The target is a carbohydrate kinase PfkB domain-containing protein from Aureicoccus marinus, possibly just one domain of it. The site spans helices, strands and loops, mixing hydrophobic side chains with charged and polar ones. The binder is an antibody Fv, numbered sequentially along each chain.

Target: MGLDFIEKHIDAIDLVFLSGKEEMLADLQALSTSKHTLLVPTLGAQGSLAFYENKMYKQEALEVETIVDSTGCGDAFQAAFCLEWIGSKDIQNSLYAGALAAQKVLGYMGGVNTDF

Starting binder: VH: DVQLQESGPSLVKPSQTLSLTCSVTGDTRNIPYWSWIRKFPGNRLEYMGYVETTGNANYNPSLKSRISITRDTSKNQYYLDLNSVTTEDTATYYCANNNLDYWGQGTLVTVSA VL: DIVLTQSPATLSVTPGNSVSLSCRASQSVFLLIHWYQQKSHESPRLLIKYATQLESGIPSRFRGRGRGTRFRLSINSVETEDFGMYFCQQSFYRPATFGGGTKLEIK

Predicted starting complex, target first:
């Protein structure tokens, strides 16, 4: 999902996840300041950020001893983030839930953990 | 709210291992990892590394061959081991949470023969 | 490692006057600069996170600004309890790094 789409539809979207790059961050912050949308760029090894109403939050990527497979890492992050967000409405806790889910996926082959 | 307290020896001899404990009380439910930071004479601060509640750790590359950070979640304790110390490791050692908004009191460790 | 250069090393001020402290990063850290105060025999105390966000319980006379490589901490109408060391810290790149500090002292 690119910045152009977000800008066109920001008034209709409460929560946006995207793969972030450093050059996008200022634009994302500006969008969150002028809108009431929660924007959550993920930054790979640098973790994730969230922008909401002129505030910024950061979650470090949680460590994985060996990266087996990154398949499904973004989906796991988003699902866990949303589940925590629905329950608590706490952005920092939601980032942590997403990071924890991504950590678990990175440690298992094929993006599926069969040994919980 | 969270409270942290460092404990361990105040004097360590060169070539020995410096071992410190961070004891944590309070609500830790949303704190994903715990940090060690040290302050040298002359007010230079160095971030040493952290350990996640899951046991995974990340270390400052400048210390990687000598440092180990571990934890015991049942005791809410986090441990720093720094091997093969020299007088240059003399510093005040702090533990802190992930966001560095909760810090322990600090403990001065002197490395001297 | 990201080098943070703080200036001046020492700043002498009469209470009631305003000051501004500088932190310069060796490369862009976006907004991920945090400011700490440390008084003698105390632990560092977080004042400002993410360049501009005032930490709960910190007086509004403290104000942060900046982005990218250049950051400032301002103290409006310095009070006697404000004297001590001030450090900036970046959290954008690993390892986290600190500036060398600015000592704020009574003139």
């Amino acid at each position: 999902m690119g910045l152009d789409f977000i800008e066109k539809h920001i008034d209709a979207i409460d929560l946006v996840f995207l793969s972030g790059k450093e050059e996008m961050l200022a634009d994302l912050q500006a969008l969150s300041t002028s809108k009431h949308t929660l924007l959550v760029p993920t930054l790979g090894a640098q973790g994730s950020l969230a922008f909401y109403e002129n505030k910024m939050y950061k979650q470090e990527a949680l460590e994985v001893e060996t990266i087996v497979d990154s398949t499904g890492c973004g989906d796991a992050f988003q699902a866990a983030f949303c589940l925590e967000w629905i329950g608590s409405k706490d952005i920092q806790n939601s980032l942590y839930a997403g990071a924890l889910a991504a950590q678990k996926v990175l440690g298992y082959m094929g993006g599926v953990n069969t040994d919980f | 709210d969270v409270q942290l307290q460092e404990s361990g020896p105040s004097l360590v001899k060169p070539s020995q291992t410096l071992s410190l404990t961070c004891s944590v009380t309070g609500d830790t439910r949303n704190i994903p990892y715990w940090s060690w930071i040290r302050k040298f004479p002359g007010n230079r601060l160095e971030y040493m590394g952290y350990v996640e509640t899951t046991g995974n750790a990340n270390y400052n590359p400048s210390l990687k061959s000598r440092i180990s950070i571990t934890r015991d979640t049942s005791k809410n304790q986090y441990y720093l081991d720094l091997n093969s110390v020299t007088t240059e490791d003399t510093a005040t050692y702090y533990c802190a949470n992930n966001n560095l908004d909760y810090w322990g009191q600090g403990t001065l460790v002197t490395v001297s023969a | 490692d990201i080098v943070l250069t703080q200036s001046p090393a020492t700043l002498s001020v009469t209470p009631g006057n305003s000051v501004s402290l500088s932190c310069r990063a060796s490369q862009s850290v976006f907004l991920l600069i945090h400011w700490y105060q440390q008084k003698s025999h105390e632990s560092p105390r977080l004042l400002i996170k993410y360049a501009t966000q005032l930490e709960s319980g910190i007086p509004s006379r403290f104000r942060g600004r900046g982005r990218g490589t250049r950051f400032r901490l301002s103290i409006n109408s310095v009070e006697t309890e404000d004297f001590g060391m001030y450090f900036c810290q970046q959290s954008f790149y690993r390892p986290a790094t600190f500036g060398g500090g600015t000592k704020l002292e009574i003139k």

All structures and binding changes here are computed predictions, not experimental observations.

## Design 1

Q: Heavy Tyr33 rests against target Glu60, and light Leu31 against target Met56. What is the predicted verdict on heavy Tyr33→Ser with light Leu31→Val?

A: Strongly detrimental compared with the start, and no reliable pose emerges. Both side chains shrink. Losing the aromatic ring may leave a gap, but neither swap is tested alone.

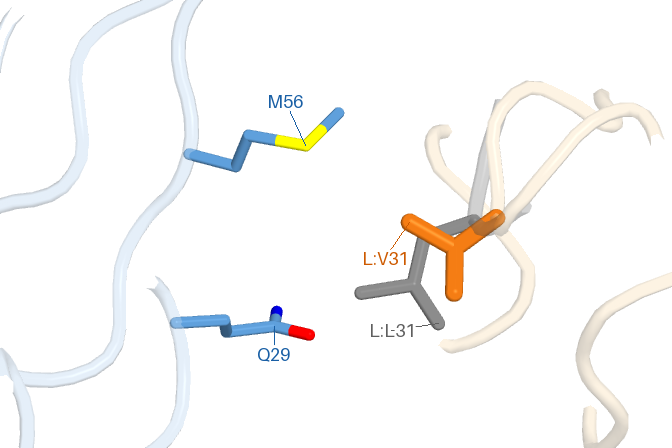
Light Leu31→Val near target Gln29 and Met56, with the old side chain gray, the new one orange and target residues blue. Here and below, any dashes link polar atoms that lie close in one sampled model; the text goes by what most predictions agree on, which may be fewer bonds.

## Design 2

Q: In CDR-H2, heavy Tyr50 hydrogen-bonds to target Glu63, while heavy Glu52 touches Leu62 and bonds to Gln103 and the Glu63 backbone. Which label fits Tyr50→His with Glu52→Leu: beneficial, detrimental or neutral?

A: Detrimental, by a wide predicted margin, with the binder's placement uncertain. Leucine's side chain cannot hydrogen-bond and histidine has less reach than tyrosine, so both may disrupt this polar network.

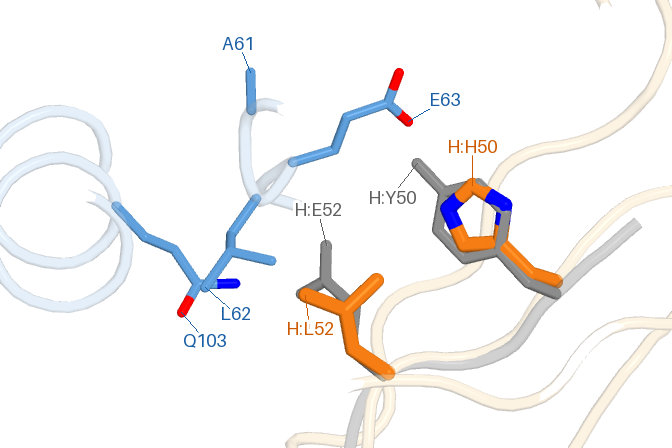
Heavy Glu52→Leu and Tyr50→His near target Ala61, Leu62, Glu63 and Gln103.

## Design 3

Q: In CDR-L3, light Phe92 lies against target Glu22 and Leu25, and light Tyr93 hydrogen-bonds to Glu22. Is predicted binding impaired by Phe92→Trp with Tyr93→Arg?

A: Not at all; it is enhanced, and this becomes the best design so far. Trp92 keeps the packing, while its backbone bond moves from target Gln46 to Lys58. Arg93 forms a salt bridge with Glu22 and a hydrogen bond with Gln46. A broader ring and a complementary charge could both contribute.

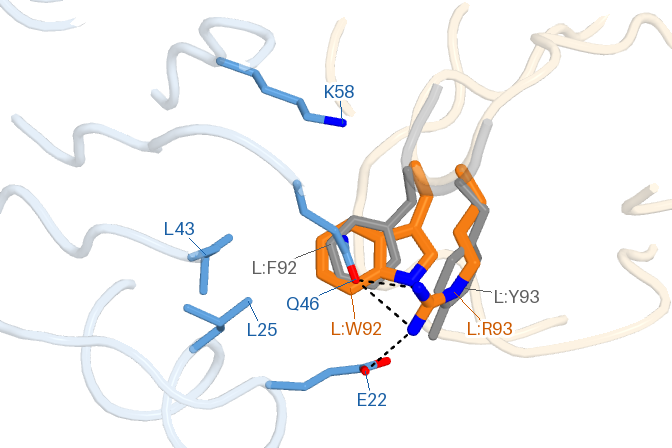
Light Phe92→Trp and Tyr93→Arg near target Glu22, Leu25, Leu43, Gln46 and Lys58.

## Design 4

Q: Heavy Thr53 grazes target Tyr96, and the backbone of light Ser91 bonds to target Lys58. What would you expect Thr53→Val with Ser91→His to do to binding strength?

A: Probably nothing, so neither is kept. Val53 stays peripheral. His91 retains the backbone bond and adds one to target Glu60, but light Leu31 loses Met56 and light Trp92 loses its Lys58 bond. The gain and losses may cancel.

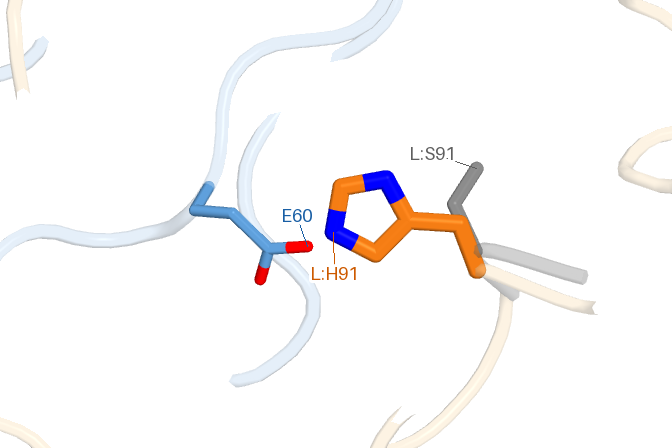
Light Ser91→His near target Glu60.

## Design 5

Q: Heavy Pro32 sits against target Tyr96, which heavy Thr53 only brushes. True or false: Pro32→Leu with Thr53→Arg weakens predicted binding.

A: False; it barely shifts, and the best design so far stands. Leu32 takes over the Tyr96 contact, Arg53 gains no real hold, and heavy Asn30 stops packing against target Asn93. The extra length seems to find little to grip.

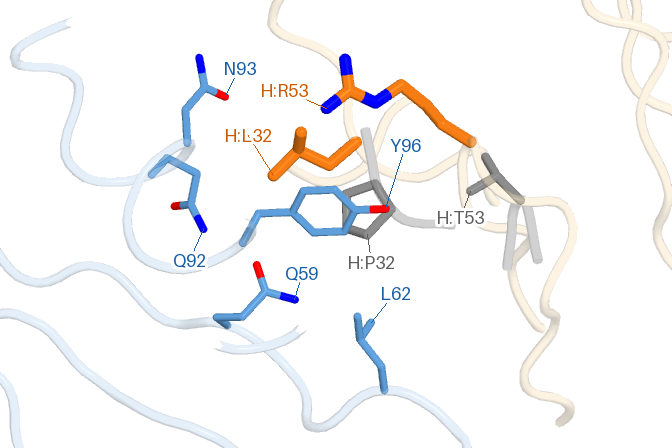
Heavy Pro32→Leu and Thr53→Arg near target Gln59, Leu62, Gln92, Asn93 and Tyr96.

## Design 6

Q: Light Tyr50, in CDR-L2, lies along target Met56, Tyr57 and Lys58 and bonds to the Lys58 backbone. Light Trp92 covers target Glu22 and Leu25. What is the predicted verdict on Tyr50→Arg with Trp92→Phe?

A: Severely detrimental, with no trustworthy pose. Phe92 worked in the starting binder, so suspicion falls on Arg50, which replaces a flat ring with a flexible, positive side chain beside a lysine.

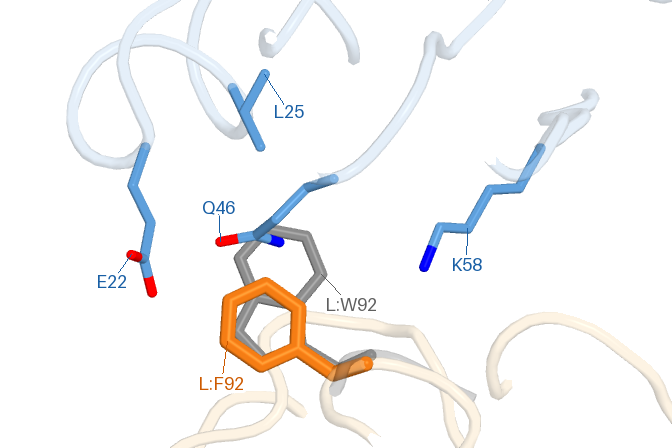
Light Trp92→Phe, overlaid on the earlier pose, near target Glu22, Leu25, Gln46 and Lys58.

## Design 7

Q: Heavy Asn99, in CDR-H3, scarcely reaches target Gln92. Light Leu31, in CDR-L1, contacts target Gln29 and Met56. Is Asn99→Gln with Leu31→Ala beneficial, detrimental or neutral?

A: Beneficial in the prediction, and both swaps join the best design so far. Gln99 hydrogen-bonds to Gln92, plausibly because it is one carbon longer. Ala31 only skims Met56, and light Trp92 loses its Lys58 bond. Leucine's bulk appears dispensable, though the credit cannot be divided.

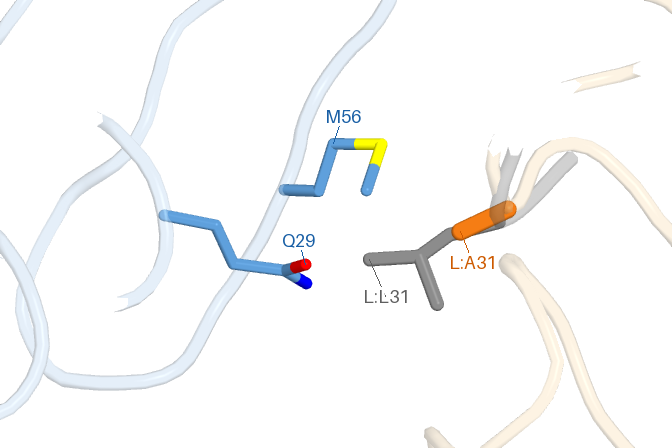
Light Leu31→Ala near target Gln29 and Met56.

## Design 8

Q: Heavy Tyr33 leans on target Glu60, and light Tyr50 spans target Met56 through Lys58. Is predicted binding impaired by heavy Tyr33→Trp with light Tyr50→Ile?

A: Yes, greatly, and the complex cannot be modelled with confidence. Isoleucine lacks the ring and hydroxyl that fit along the target strand, while tryptophan may crowd its neighbors. Either could be responsible.

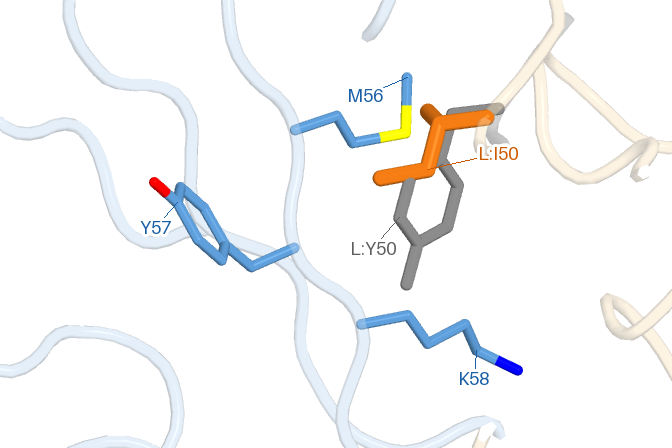
Light Tyr50→Ile, overlaid on the earlier pose, near target Met56, Tyr57 and Lys58.

## Design 9

Q: Heavy Asn58 touches target Glu63 and hydrogen-bonds to it. What would you expect Asn58→Ala to do to binding strength?

A: Probably nothing, and Asn58 stays. Alanine keeps the touch without the bond. Heavy Tyr50 and Glu52 also lose bonds to Glu63, but heavy Tyr33 and Glu52 pick up target Tyr96, and heavy Asn30 bonds to Asn93. The heavy chain seems able to compensate by shifting its contacts.

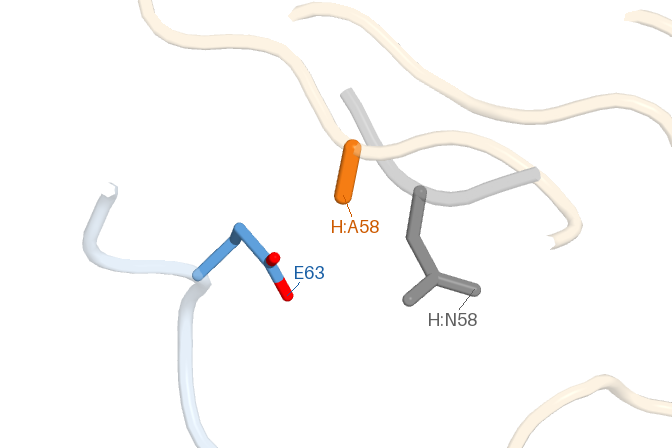
Heavy Asn58→Ala near target Glu63.

## Design 10

Q: Heavy Pro32 meets target Tyr96, and light Trp92 now nestles against target Glu22, Leu25 and Leu43. True or false: Pro32→Gln with Trp92→Arg weakens predicted binding.

A: True, drastically, and no dependable pose remains. Position 32 has already accepted leucine, so the likelier cause is trading an aromatic ring for a charge beside two target leucines. Gln32 may share the blame.

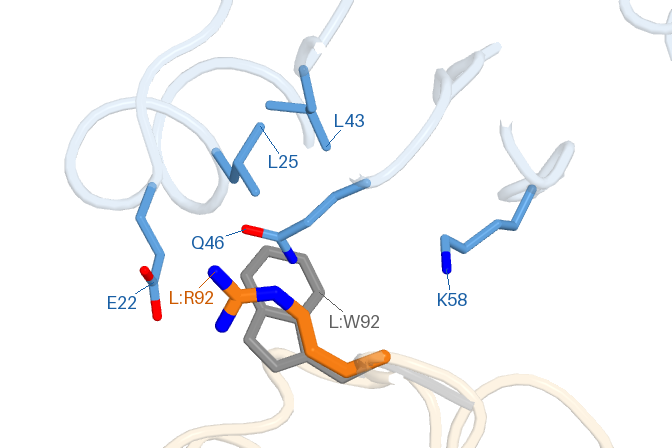
Light Trp92→Arg, overlaid on the earlier pose, near target Glu22, Leu25, Leu43, Gln46 and Lys58.

## Design 11

Q: Heavy Ala57 hardly contacts target Glu63. Light Arg94 forms salt bridges with target Glu60 and Glu63 and bonds to the Ala61 backbone. What is the predicted verdict on Ala57→Asn with Arg94→Asn?

A: Highly detrimental. Asn57 remains marginal, Asn94 merely grazes Glu60, and light Arg93 loses its salt bridge to Glu22. A short, neutral side chain probably cannot replace arginine between two acids.

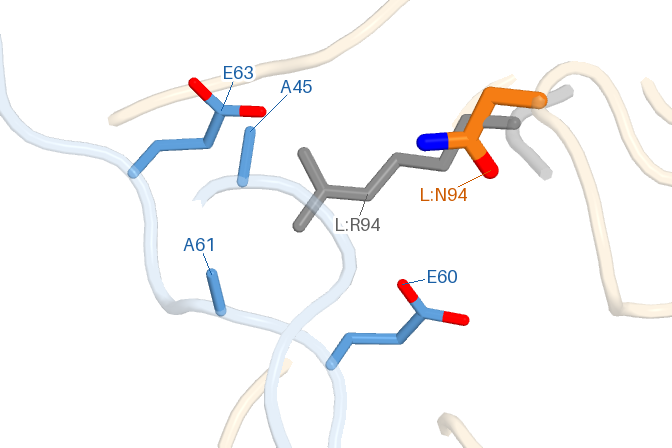
Light Arg94→Asn near target Ala45, Glu60, Ala61 and Glu63.

## Design 12

Q: Heavy Pro32, in CDR-H1, rests on the target's helical Tyr96. Is Pro32→Tyr beneficial, detrimental or neutral?

A: Neutral in the prediction, so proline stays. Tyrosine makes the same Tyr96 contact. Heavy Asn30 trades packing for a hydrogen bond at target Asn93, while heavy Tyr50 and Glu52 loosen their hold on Glu63. As with leucine, added bulk brings no evident advantage.

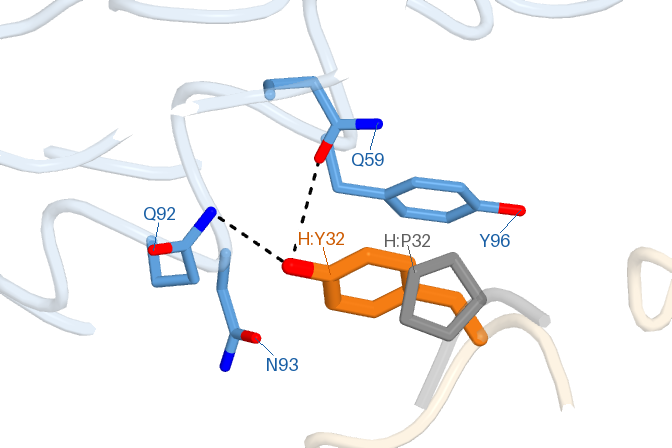
Heavy Pro32→Tyr near target Gln59, Gln92, Asn93 and Tyr96.

## Design 13

Q: Light Gln53 touches target Lys55 and bonds to the Met56 backbone, while light Arg94 bridges target Glu60 and Glu63. Is predicted binding impaired by Gln53→Met with Arg94→Met?

A: Yes, badly, leaving no convincing pose. Methionine is long but offers neither the amide nor the positive charge. Together with Design 11, this suggests that position 94 needs charge, although losing Gln53 may also matter.

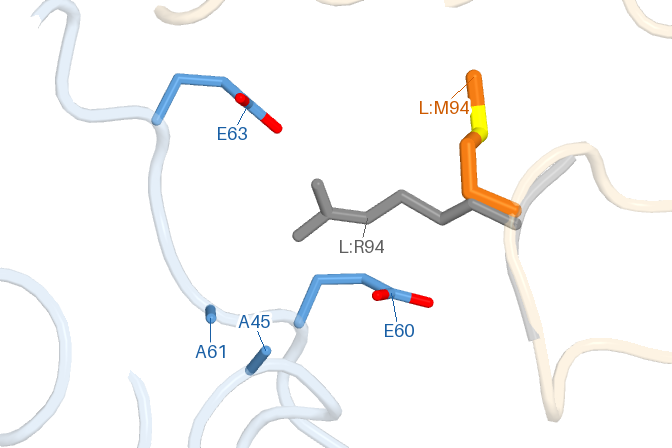
Light Arg94→Met, overlaid on the earlier pose, near target Ala45, Glu60, Ala61 and Glu63.

## Design 14

Q: Heavy Gln99 bonds to target Gln92, and light Tyr50 covers target Met56, Tyr57 and Lys58. What would you expect Gln99→Asn with Tyr50→Val to do to binding strength?

A: Probably weaken it sharply; the binder's position becomes uncertain. Earlier designs held a pose with Asn99, which points to Val50. Like isoleucine, valine is hydrophobic but cannot supply a flat face or the hydroxyl that reaches the target backbone.

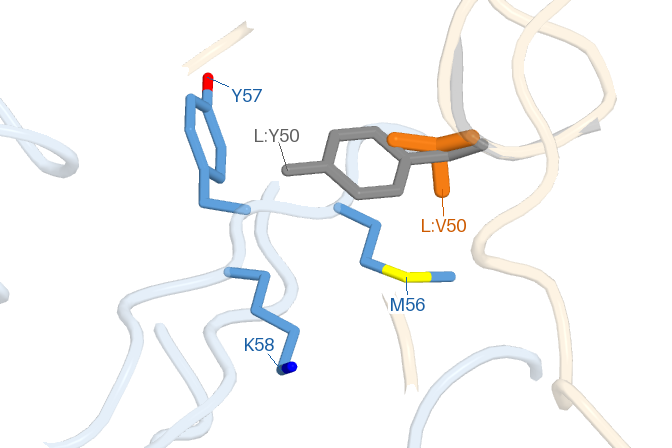
Light Tyr50→Val, overlaid on the earlier pose, near target Met56, Tyr57 and Lys58.

## Design 15

Q: Heavy Glu52 lies against target Leu62 and Glu63 and bonds to Gln103 and the Glu63 backbone. True or false: Glu52→Gln weakens predicted binding.

A: False, it strengthens it, giving a new best design so far. Gln52 keeps Leu62 and Gln103, leaves Glu63 and bonds to target Tyr96. Heavy Tyr33 moves onto Tyr96 and heavy Tyr50 onto Leu62, while some other bonds to Glu63 disappear. This lone swap probably helps by removing a negative charge near an acidic loop while preserving hydrogen bonding.

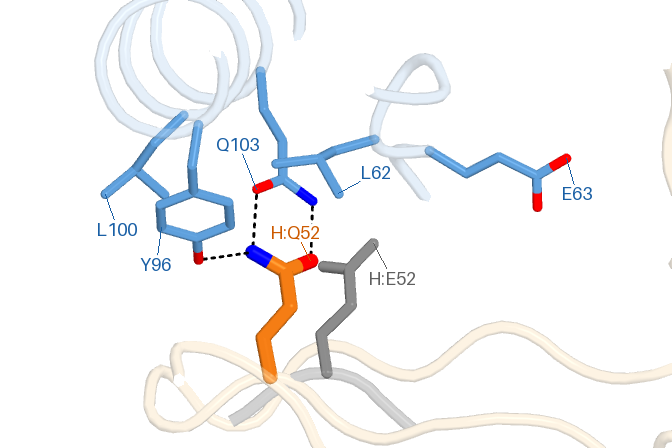
Heavy Glu52→Gln near target Leu62, Glu63, Tyr96, Leu100 and Gln103.

## Design 16

Q: Heavy Tyr50 now bonds to target Glu60 and touches Leu62, while light Arg94 pairs with Glu60 and Glu63. What is the predicted verdict on heavy Tyr50→His with light Arg94→Asn?

A: Detrimental, so neither is kept. His50 makes no lasting contact, Asn94 only brushes the two glutamates, and light Arg93 slips off target Gln46. Both replacements seem too short to hold the acidic loop, and the salt bridges are gone.

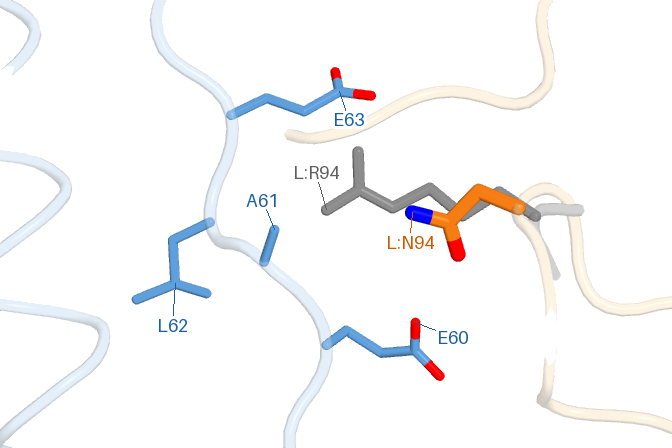
Light Arg94→Asn near target Glu60, Ala61, Leu62 and Glu63.

## What the predictions favor

The best overall is Design 15, which carries heavy Glu52→Gln and Asn99→Gln with light Leu31→Ala, Phe92→Trp and Tyr93→Arg. It is predicted to bind far better than the start, with a confidently modelled interface.

Final binder: VH: DVQLQESGPSLVKPSQTLSLTCSVTGDTRNIPYWSWIRKFPGNRLEYMGYVQTTGNANYNPSLKSRISITRDTSKNQYYLDLNSVTTEDTATYYCANNQLDYWGQGTLVTVSA VL: DIVLTQSPATLSVTPGNSVSLSCRASQSVFALIHWYQQKSHESPRLLIKYATQLESGIPSRFRGRGRGTRFRLSINSVETEDFGMYFCQQSWRRPATFGGGTKLEIK

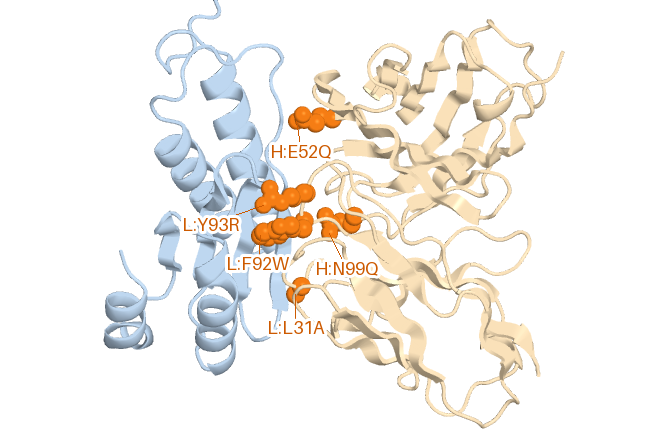
The whole final complex, with the target pale blue, the binder pale orange and side chains that differ from the start as orange spheres.

Along the target strand from Lys55 to Lys58, the predictions favor tyrosine at light 50, supported by light Gln53 and Leu32. The hydrophobic patch around target Leu25 suits aromatic rings at light 30 and 92. Light Arg93 arrived with Trp92, but it ends up against target Gln46 without its Glu22 salt bridge, so the value of its charge is uncertain.

The acidic loop at target Glu60 and Glu63 favors arginine at light 94 and tyrosine at heavy 50. Neutral, polar glutamine at heavy 52 reaches target Tyr96 and Gln103, and is the only gain traced to a single swap. Heavy Gln99 reaches target Gln92, and heavy Tyr33 meets Gln59 and Tyr96. Heavy 32, 53 and 58 and light 31 and 91 tolerate some change.

The predictions argue against a negative charge at heavy 52. They also discourage removing the charge at light 94, losing the ring at light 50 or 92, and replacing the tyrosines at heavy 33 and 50, though these latter warnings all rest on paired swaps.